A tryptophan on a surface loop offers a broad aromatic face at this site, with a phenylalanine on a neighbouring loop and an acidic helix alongside. The target is a response regulator from Thermanaerothrix, possibly just one domain of it, and the binder is an antibody Fv. Nothing here is measured: all structures and binding effects are computational predictions.

Target sequence: MNETAEFSSASRRPVVILAERDALVRDLLATALKRLNLKVVTAAEGDEALTLCYQQPPDLLITDIWLPHLNGLDLIRRLKQEDRLIHTQVIIITSLGFPEVVAEAAALGVQDFLIKPVDTEELLARVQRRLG

Starting Fv: VH: QVQLVQSGAEVKKPGSSVKVSCKASGGSFDRYSIIWVRQAPGQGLEWMGRIILILDRINYAQKFQGRVTITADKSTTTAYMELSSLRSEDTAVYYCARMGYGSGRLSRFDWGQGTLVTVSS VL: DIQMTQSPSTLSASVGDRVTITCRASQSVGDVLAWYQQKPGKAPKLLIYKAFLLQSGVPSRFSGSGSGTEFTLTISSLQPDDFATYYCQQLSGPARTFGQGTKLEIK

A model of the two together, with the target as the first chain:
């Protein structure tokens, strides 16, 4: 008797939302992230990113601060207020390197703050650390 | 190539208010910080306050807290500084300046031309 | 607010001299400090930010150093165009206070 002894492999790829207003940077980063076997969902605006987070809570949010219609720090603040988003990890990638901005991000518990331009290998290493 | 253009000189009486405008051009208005600095005749620079435009975060020097109001209008790309309860010691040139970062470095730091405010009775 | 104290208040020097201006903060500002040059009737000009980073277009004879509470601006070989007033500014605290200024005069 040759029964199919199949293992059901239910492999869920981690979900990453990438919020970046610049289409070229967004494409570059999204392409780099797909090397890690991730589900990458992109947004160009902060309010769009927030809506996506509510619809499908991500494992990781990668966000700029300089976003239209909801800046990235206020986006993160909104996530931290939601019970079903409490486990979402956050990486900031931005050109807005004002010292007060960095301090505010740290006060929100964000420890991965990257100043553009970003080395994609460094980004991938940080993503693996946050998701691993 | 511009920059920041401020409103013209003003003569004010003690106890009144002044509102100085700072019109920005070039670049995306909301990626910058706008800073207000004044300089009384023969004196040093005095930081008054600033706004980080994308965040709408405003800070004032303690000396001016309660007398200064900084606002911005993104639709006209103009920042404003209003100083109330004017005294003769408030006679100064008032500057706005714009700061922005790019590529990990300070990519822009422009100054307005200055606005002389004279407070006299 | 963090107080910034410059010394000296006035400095007399000759072309070709090496000059040093110091700035002391009342509490640590890390490396978040800028230096400005100002000539009479003009807006200030940024020279150095983050204690040692030279702004674009500033001559390499200008340099900055220090961290924490003590900072220096150095002009390695003074030129005629360098006679001006110099200010430090801390950008660490919410109030971004200036030092009182150092006037650099020709001897």

HC and LC mark the binder's heavy and light chains, each numbered sequentially. At the start, HC Ser28, Asp30, Arg31 and Ile54 gather around target Trp66, while HC Ser33 and Tyr101 meet target Phe98. HC Arg50 and LC Arg96 form salt bridges with target Glu100. Each mutant is compared with the reference, the best design so far.

## HC G102P

HC Gly102, in CDR-H3, grazes target Ser95. What does the change G102P do?

Prediction: Proline is computed to be unfavorable, and the mutant has no reliable pose. The loop may need glycine's small size or backbone freedom.

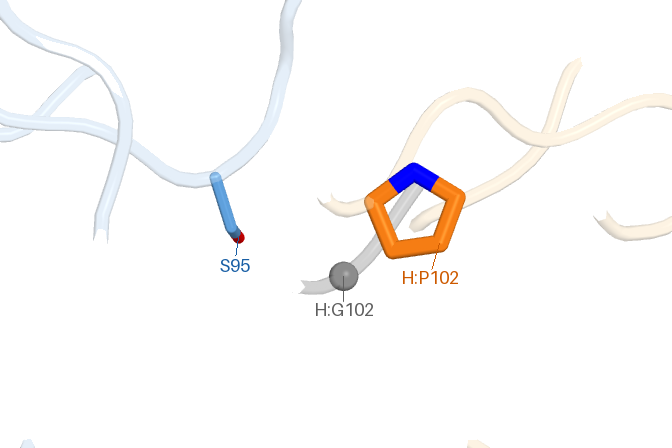
HC G102P near target Ser95, with the old side chain gray, the new one orange and target residues blue. In every panel, a dashed line is a polar contact in that particular model; some don't hold up in repeat predictions, and the text doesn't count them.

## HC I54V/G104Y

HC Ile54, in CDR-H2, rests on target Trp66, and HC Gly104, in CDR-H3, brushes target Ile115 and Lys116. How does shrinking one and enlarging the other fare?

Prediction: The pair is predicted to be harmful, leaving the binding geometry uncertain. Valine may cover the tryptophan less well, or tyrosine may lack room.

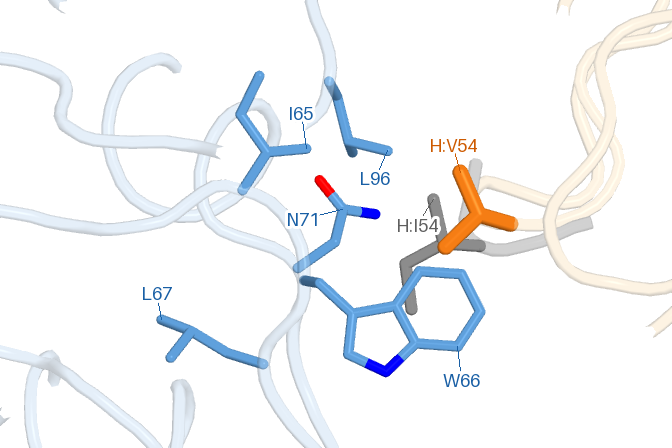
HC I54V with target Ile65, Trp66, Asn71 and Leu96.

## HC S33T/I54L

HC Ser33, in CDR-H1, lies against target Phe98. What if it gains a methyl group while HC Ile54, on target Trp66, becomes its isomer leucine?

Prediction: Though conservative, these changes are computed to be unfavorable, and no dependable pose emerges. Shape may matter closely at either aromatic contact.

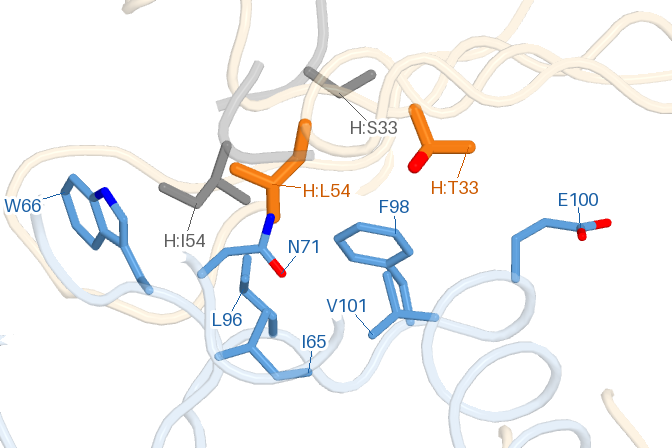
HC S33T/I54L with target Trp66, Leu96, Phe98 and Glu100.

## HC R31E/M99S

HC Arg31, in CDR-H1, leans on target Trp66, while HC Met99, in CDR-H3, hardly reaches target Phe98. What follows from reversing the first's charge and shortening the second?

Prediction: This mutant is predicted to be harmful and cannot be placed with confidence. Methionine might support the loop from within, but its loss is not tested alone.

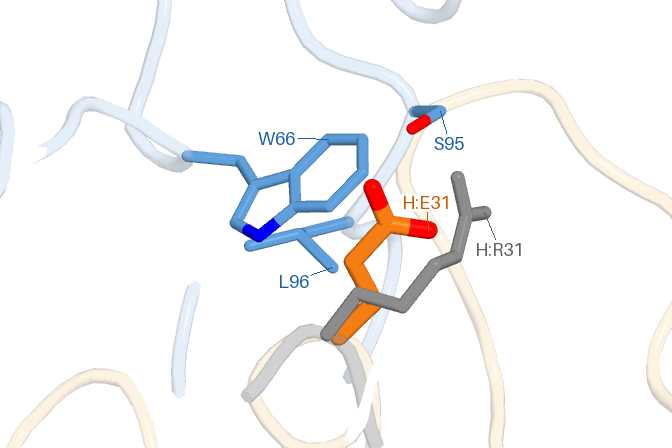
HC R31E, laid onto the reference pose, with target Trp66, Ser95 and Leu96.

## HC D30G/G100L

HC Asp30, in CDR-H1, touches and hydrogen-bonds to target Trp66. HC Gly100, in CDR-H3, skims target Phe98. What comes of removing one side chain and adding another?

Prediction: The combination is computed to be favorable and becomes the reference. HC Gly30 only grazes the tryptophan, HC Leu100 packs against the phenylalanine, and HC Tyr101 gains a backbone hydrogen bond with target Gly97.

HC Leu55 trades target Leu73 for Glu100 and Val101. HC Arg57 loses both its salt bridge to target Asp74 and its proximity to the like-charged target Arg77. The Fv seems to reseat itself, so the gain may come from the overall fit.

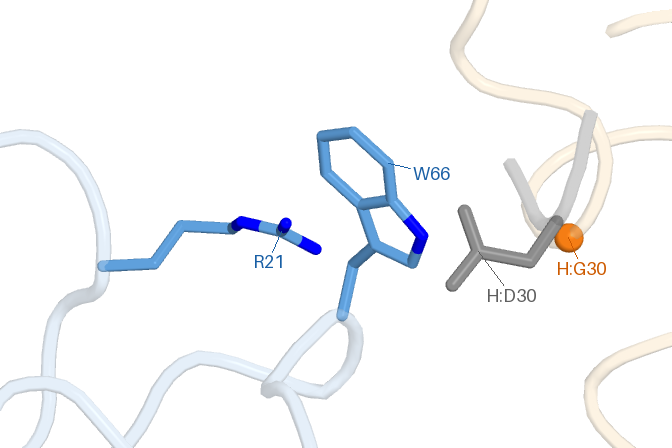
HC D30G with target Arg21 and Trp66.

## HC S33D/I52V

HC Ser33 meets target Phe98, and HC Ile52, in CDR-H2, sits against target Glu100. How does the interface respond to an acid and a shorter hydrophobe?

Prediction: The result is computed to be strongly unfavorable, with no trustworthy pose. A carboxylate probably sits poorly by an aromatic ring and a glutamate, and valine may give up packing.

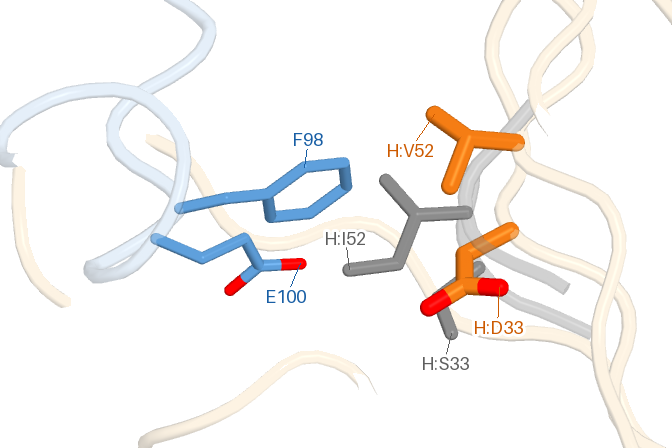
HC S33D/I52V with target Phe98 and Glu100.

## HC R57K

HC Arg57, in CDR-H2, forms a salt bridge with target Glu104. What happens when lysine carries the charge?

Prediction: This single change is predicted to be helpful and is carried forward. The salt bridge goes, HC Lys57 packs against target Glu100, and HC Tyr101 adds a backbone hydrogen bond with target Phe98. The slimmer side chain may let the Fv settle better against the helix.

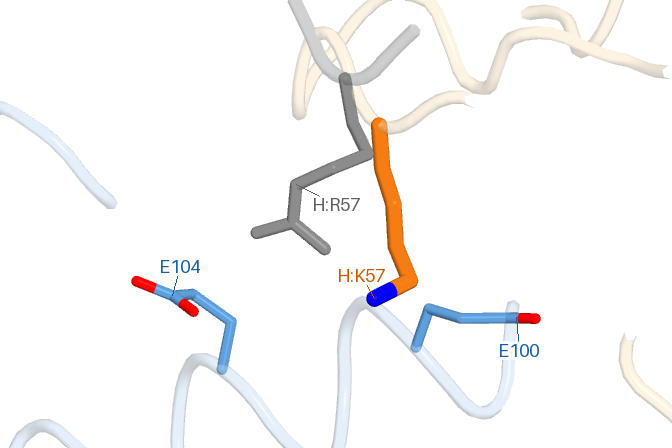
HC R57K with target Glu100 and Glu104.

## HC S33A/L100G

HC Ser33 and Leu100 both contact target Phe98. What does trimming both do?

Prediction: The mutant is computed to be favorable and takes over as the reference. HC Ala33 still meets the ring, the restored HC Gly100 scarcely does, and the backbone bond from HC Tyr101 to target Phe98 disappears. Alanine plausibly suits the nonpolar ring better than a hydroxyl does, though it is not tested alone. Leucine at HC position 100 appears dispensable.

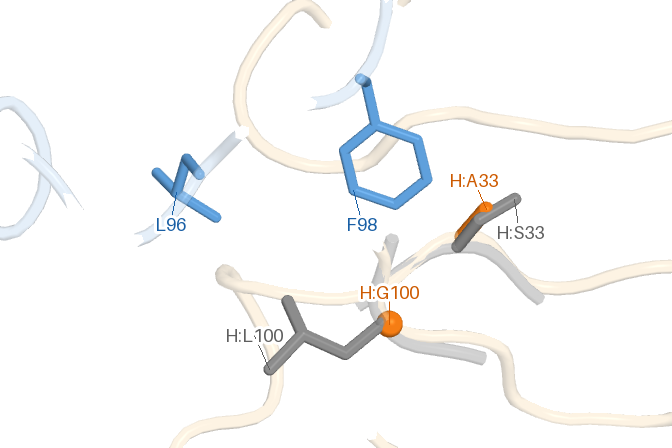
HC S33A/L100G with target Leu96 and Phe98.

## HC A33L/Y101M

HC Ala33 touches target Phe98. HC Tyr101, in CDR-H3, lies over target Phe98 and Pro99, its backbone bonded to target Gly97. How do leucine and methionine compare?

Prediction: Together they are predicted to be very harmful, and the pose becomes uncertain. Leucine may crowd a spot suited to small residues, while methionine lacks tyrosine's flat packing face.

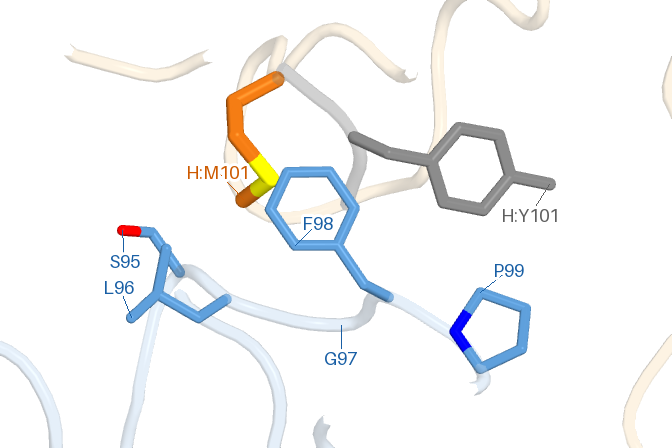
HC A33L/Y101M, showing Y101M with target Gly97, Phe98 and Pro99.

## HC S28L/G102H

HC Ser28, in CDR-H1, now only brushes target Trp66, and HC Gly102 lightly touches target Ser95, Gly97 and Ile115. What does extra bulk do at both?

Prediction: It is computed to be highly unfavorable. HC Leu28 gains no real packing, and HC His102 grazes only target Ser95. HC Tyr101 loses its bond to target Gly97 and its contact with target Pro99, suggesting that histidine displaces the neighbouring backbone.

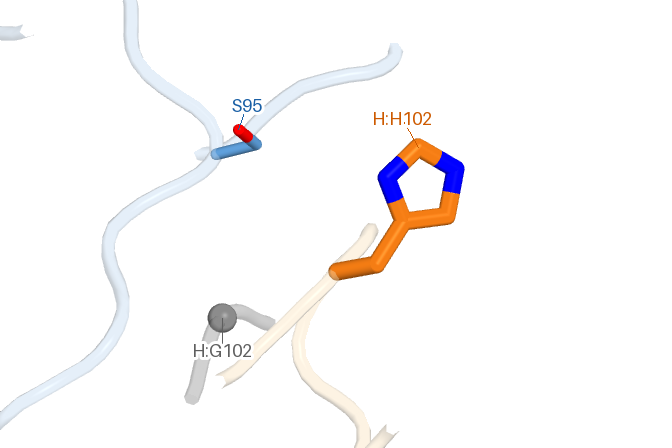
HC G102H near target Ser95, with the reference binder laid onto the new pose.

## HC L55N

HC Leu55, in CDR-H2, nestles against target Glu100, Val101 and Glu104. What is the effect of a polar residue of similar size?

Prediction: Asparagine is predicted to be severely harmful. It hydrogen-bonds to target Glu104, but the leucine's packing is gone, as is the bond between HC Tyr101 and target Gly97. Despite its charges, this helix face seems to prefer a hydrophobe against the valine and the glutamates' carbon stems.

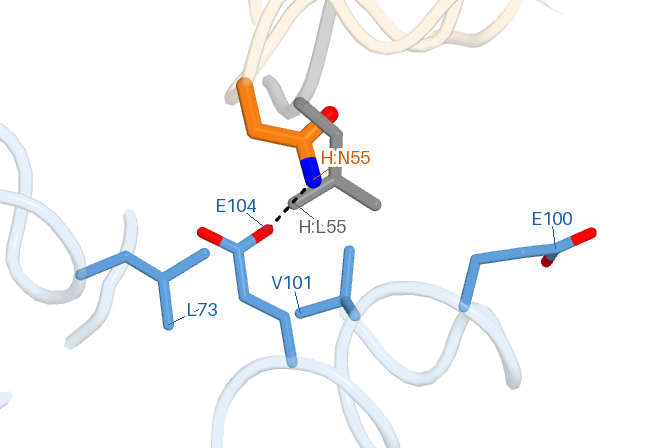
HC L55N with target Leu73, Glu100, Val101 and Glu104.

## HC R31E/G102R

HC Arg31 lies against target Trp66 and Leu96, while HC Gly102 skims target Ser95, Gly97 and Ile115. What if the first turns acidic and the second basic?

Prediction: The pairing is computed to be strongly unfavorable. HC Glu31 keeps both contacts, HC Arg102 just grazes target Ser95, and HC Lys57 leaves target Glu100. Given the proline and histidine mutants, replacing the glycine is the likelier cause.

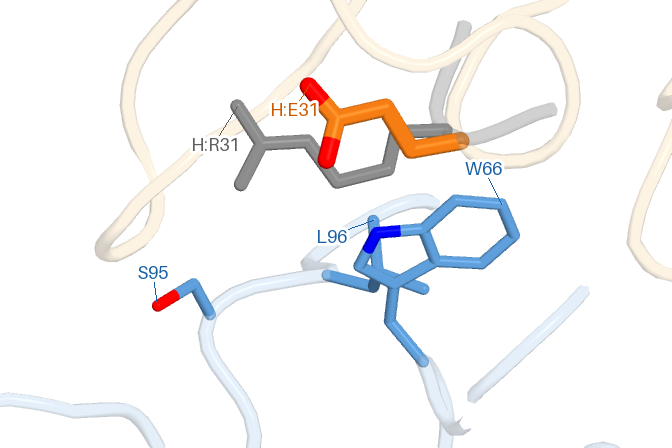
HC R31E with target Trp66, Ser95 and Leu96.

## HC S28T/G30R

HC Ser28 and Gly30 each make only glancing contact with target Trp66. How do threonine and arginine fare there?

Prediction: These changes are predicted to be very harmful, and no credible pose results. This edge may have little room for larger side chains, although neither change is isolated.

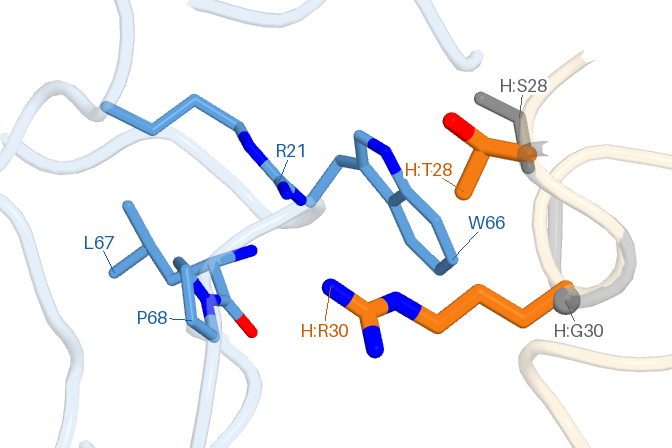
HC S28T/G30R, laid onto the reference pose, with target Arg21, Trp66, Leu67 and Pro68.

## HC R31E/L106I

HC Arg31 contacts target Trp66 and Leu96, whereas HC Leu106, in CDR-H3, has no steady target contact. What do glutamate and isoleucine do together?

Prediction: The mutant is computed to be favorable and becomes the reference. HC Glu31 keeps the packing despite lying near the like-charged target Asp64, and HC Ile106 makes no steady contact either. The contacts do not explain the gain. Still, the two earlier R31E mutants may well have suffered from their accompanying changes.

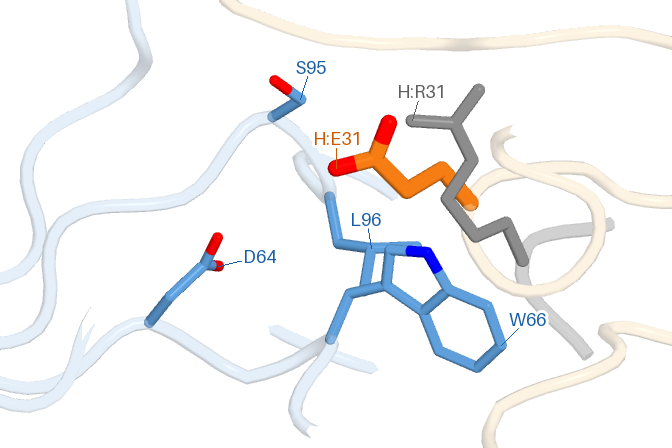
HC R31E with target Asp64, Trp66, Ser95 and Leu96.

## The resulting design

This last mutant is the best overall, carrying HC D30G/R31E/S33A/R57K/L106I with the LC unchanged. It is predicted to be far better than the start, with a confidently modelled interface.

Final Fv: VH: QVQLVQSGAEVKKPGSSVKVSCKASGGSFGEYAIIWVRQAPGQGLEWMGRIILILDKINYAQKFQGRVTITADKSTTTAYMELSSLRSEDTAVYYCARMGYGSGRISRFDWGQGTLVTVSS VL: DIQMTQSPSTLSASVGDRVTITCRASQSVGDVLAWYQQKPGKAPKLLIYKAFLLQSGVPSRFSGSGSGTEFTLTISSLQPDDFATYYCQQLSGPARTFGQGTKLEIK

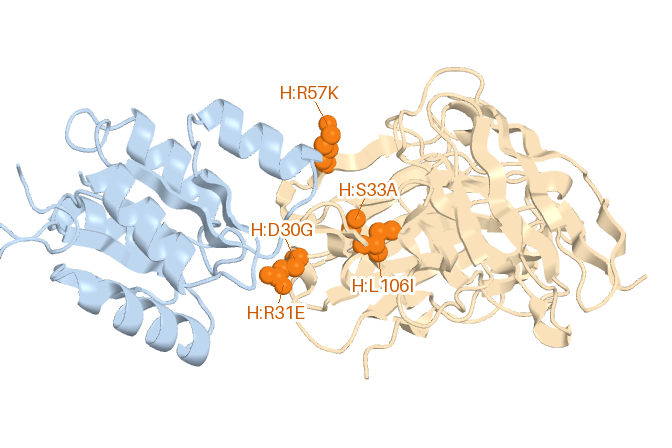
The final complex, target pale blue and binder pale orange, with side chains that differ from the start as orange spheres.

## What this target wants

The predictions favor close, largely nonpolar packing. At target Trp66 and Leu96, they favor HC Ile54, which also reaches target Ile65 and Asn71, and a side chain at HC position 31 that can lie along the surface, with either charge tolerated. At target Phe98, they favor a small HC Ala33, a hydrophobic HC Ile52 and an aromatic HC Tyr101, which also covers target Pro99 and bonds to the backbone of target Gly97. On the helix, they favor hydrophobic HC Leu55 and lysine at HC position 57, with HC Arg50 pairing with target Glu100.

They weigh most clearly against a polar replacement for HC Leu55 and against replacing HC Gly102. On the evidence of paired changes, they also discourage bulk at HC positions 28 and 30, and bulk or negative charge at HC position 33. A hydrogen bond or salt bridge is no guarantee here: the predictions appear to reward overall fit more than any one polar contact.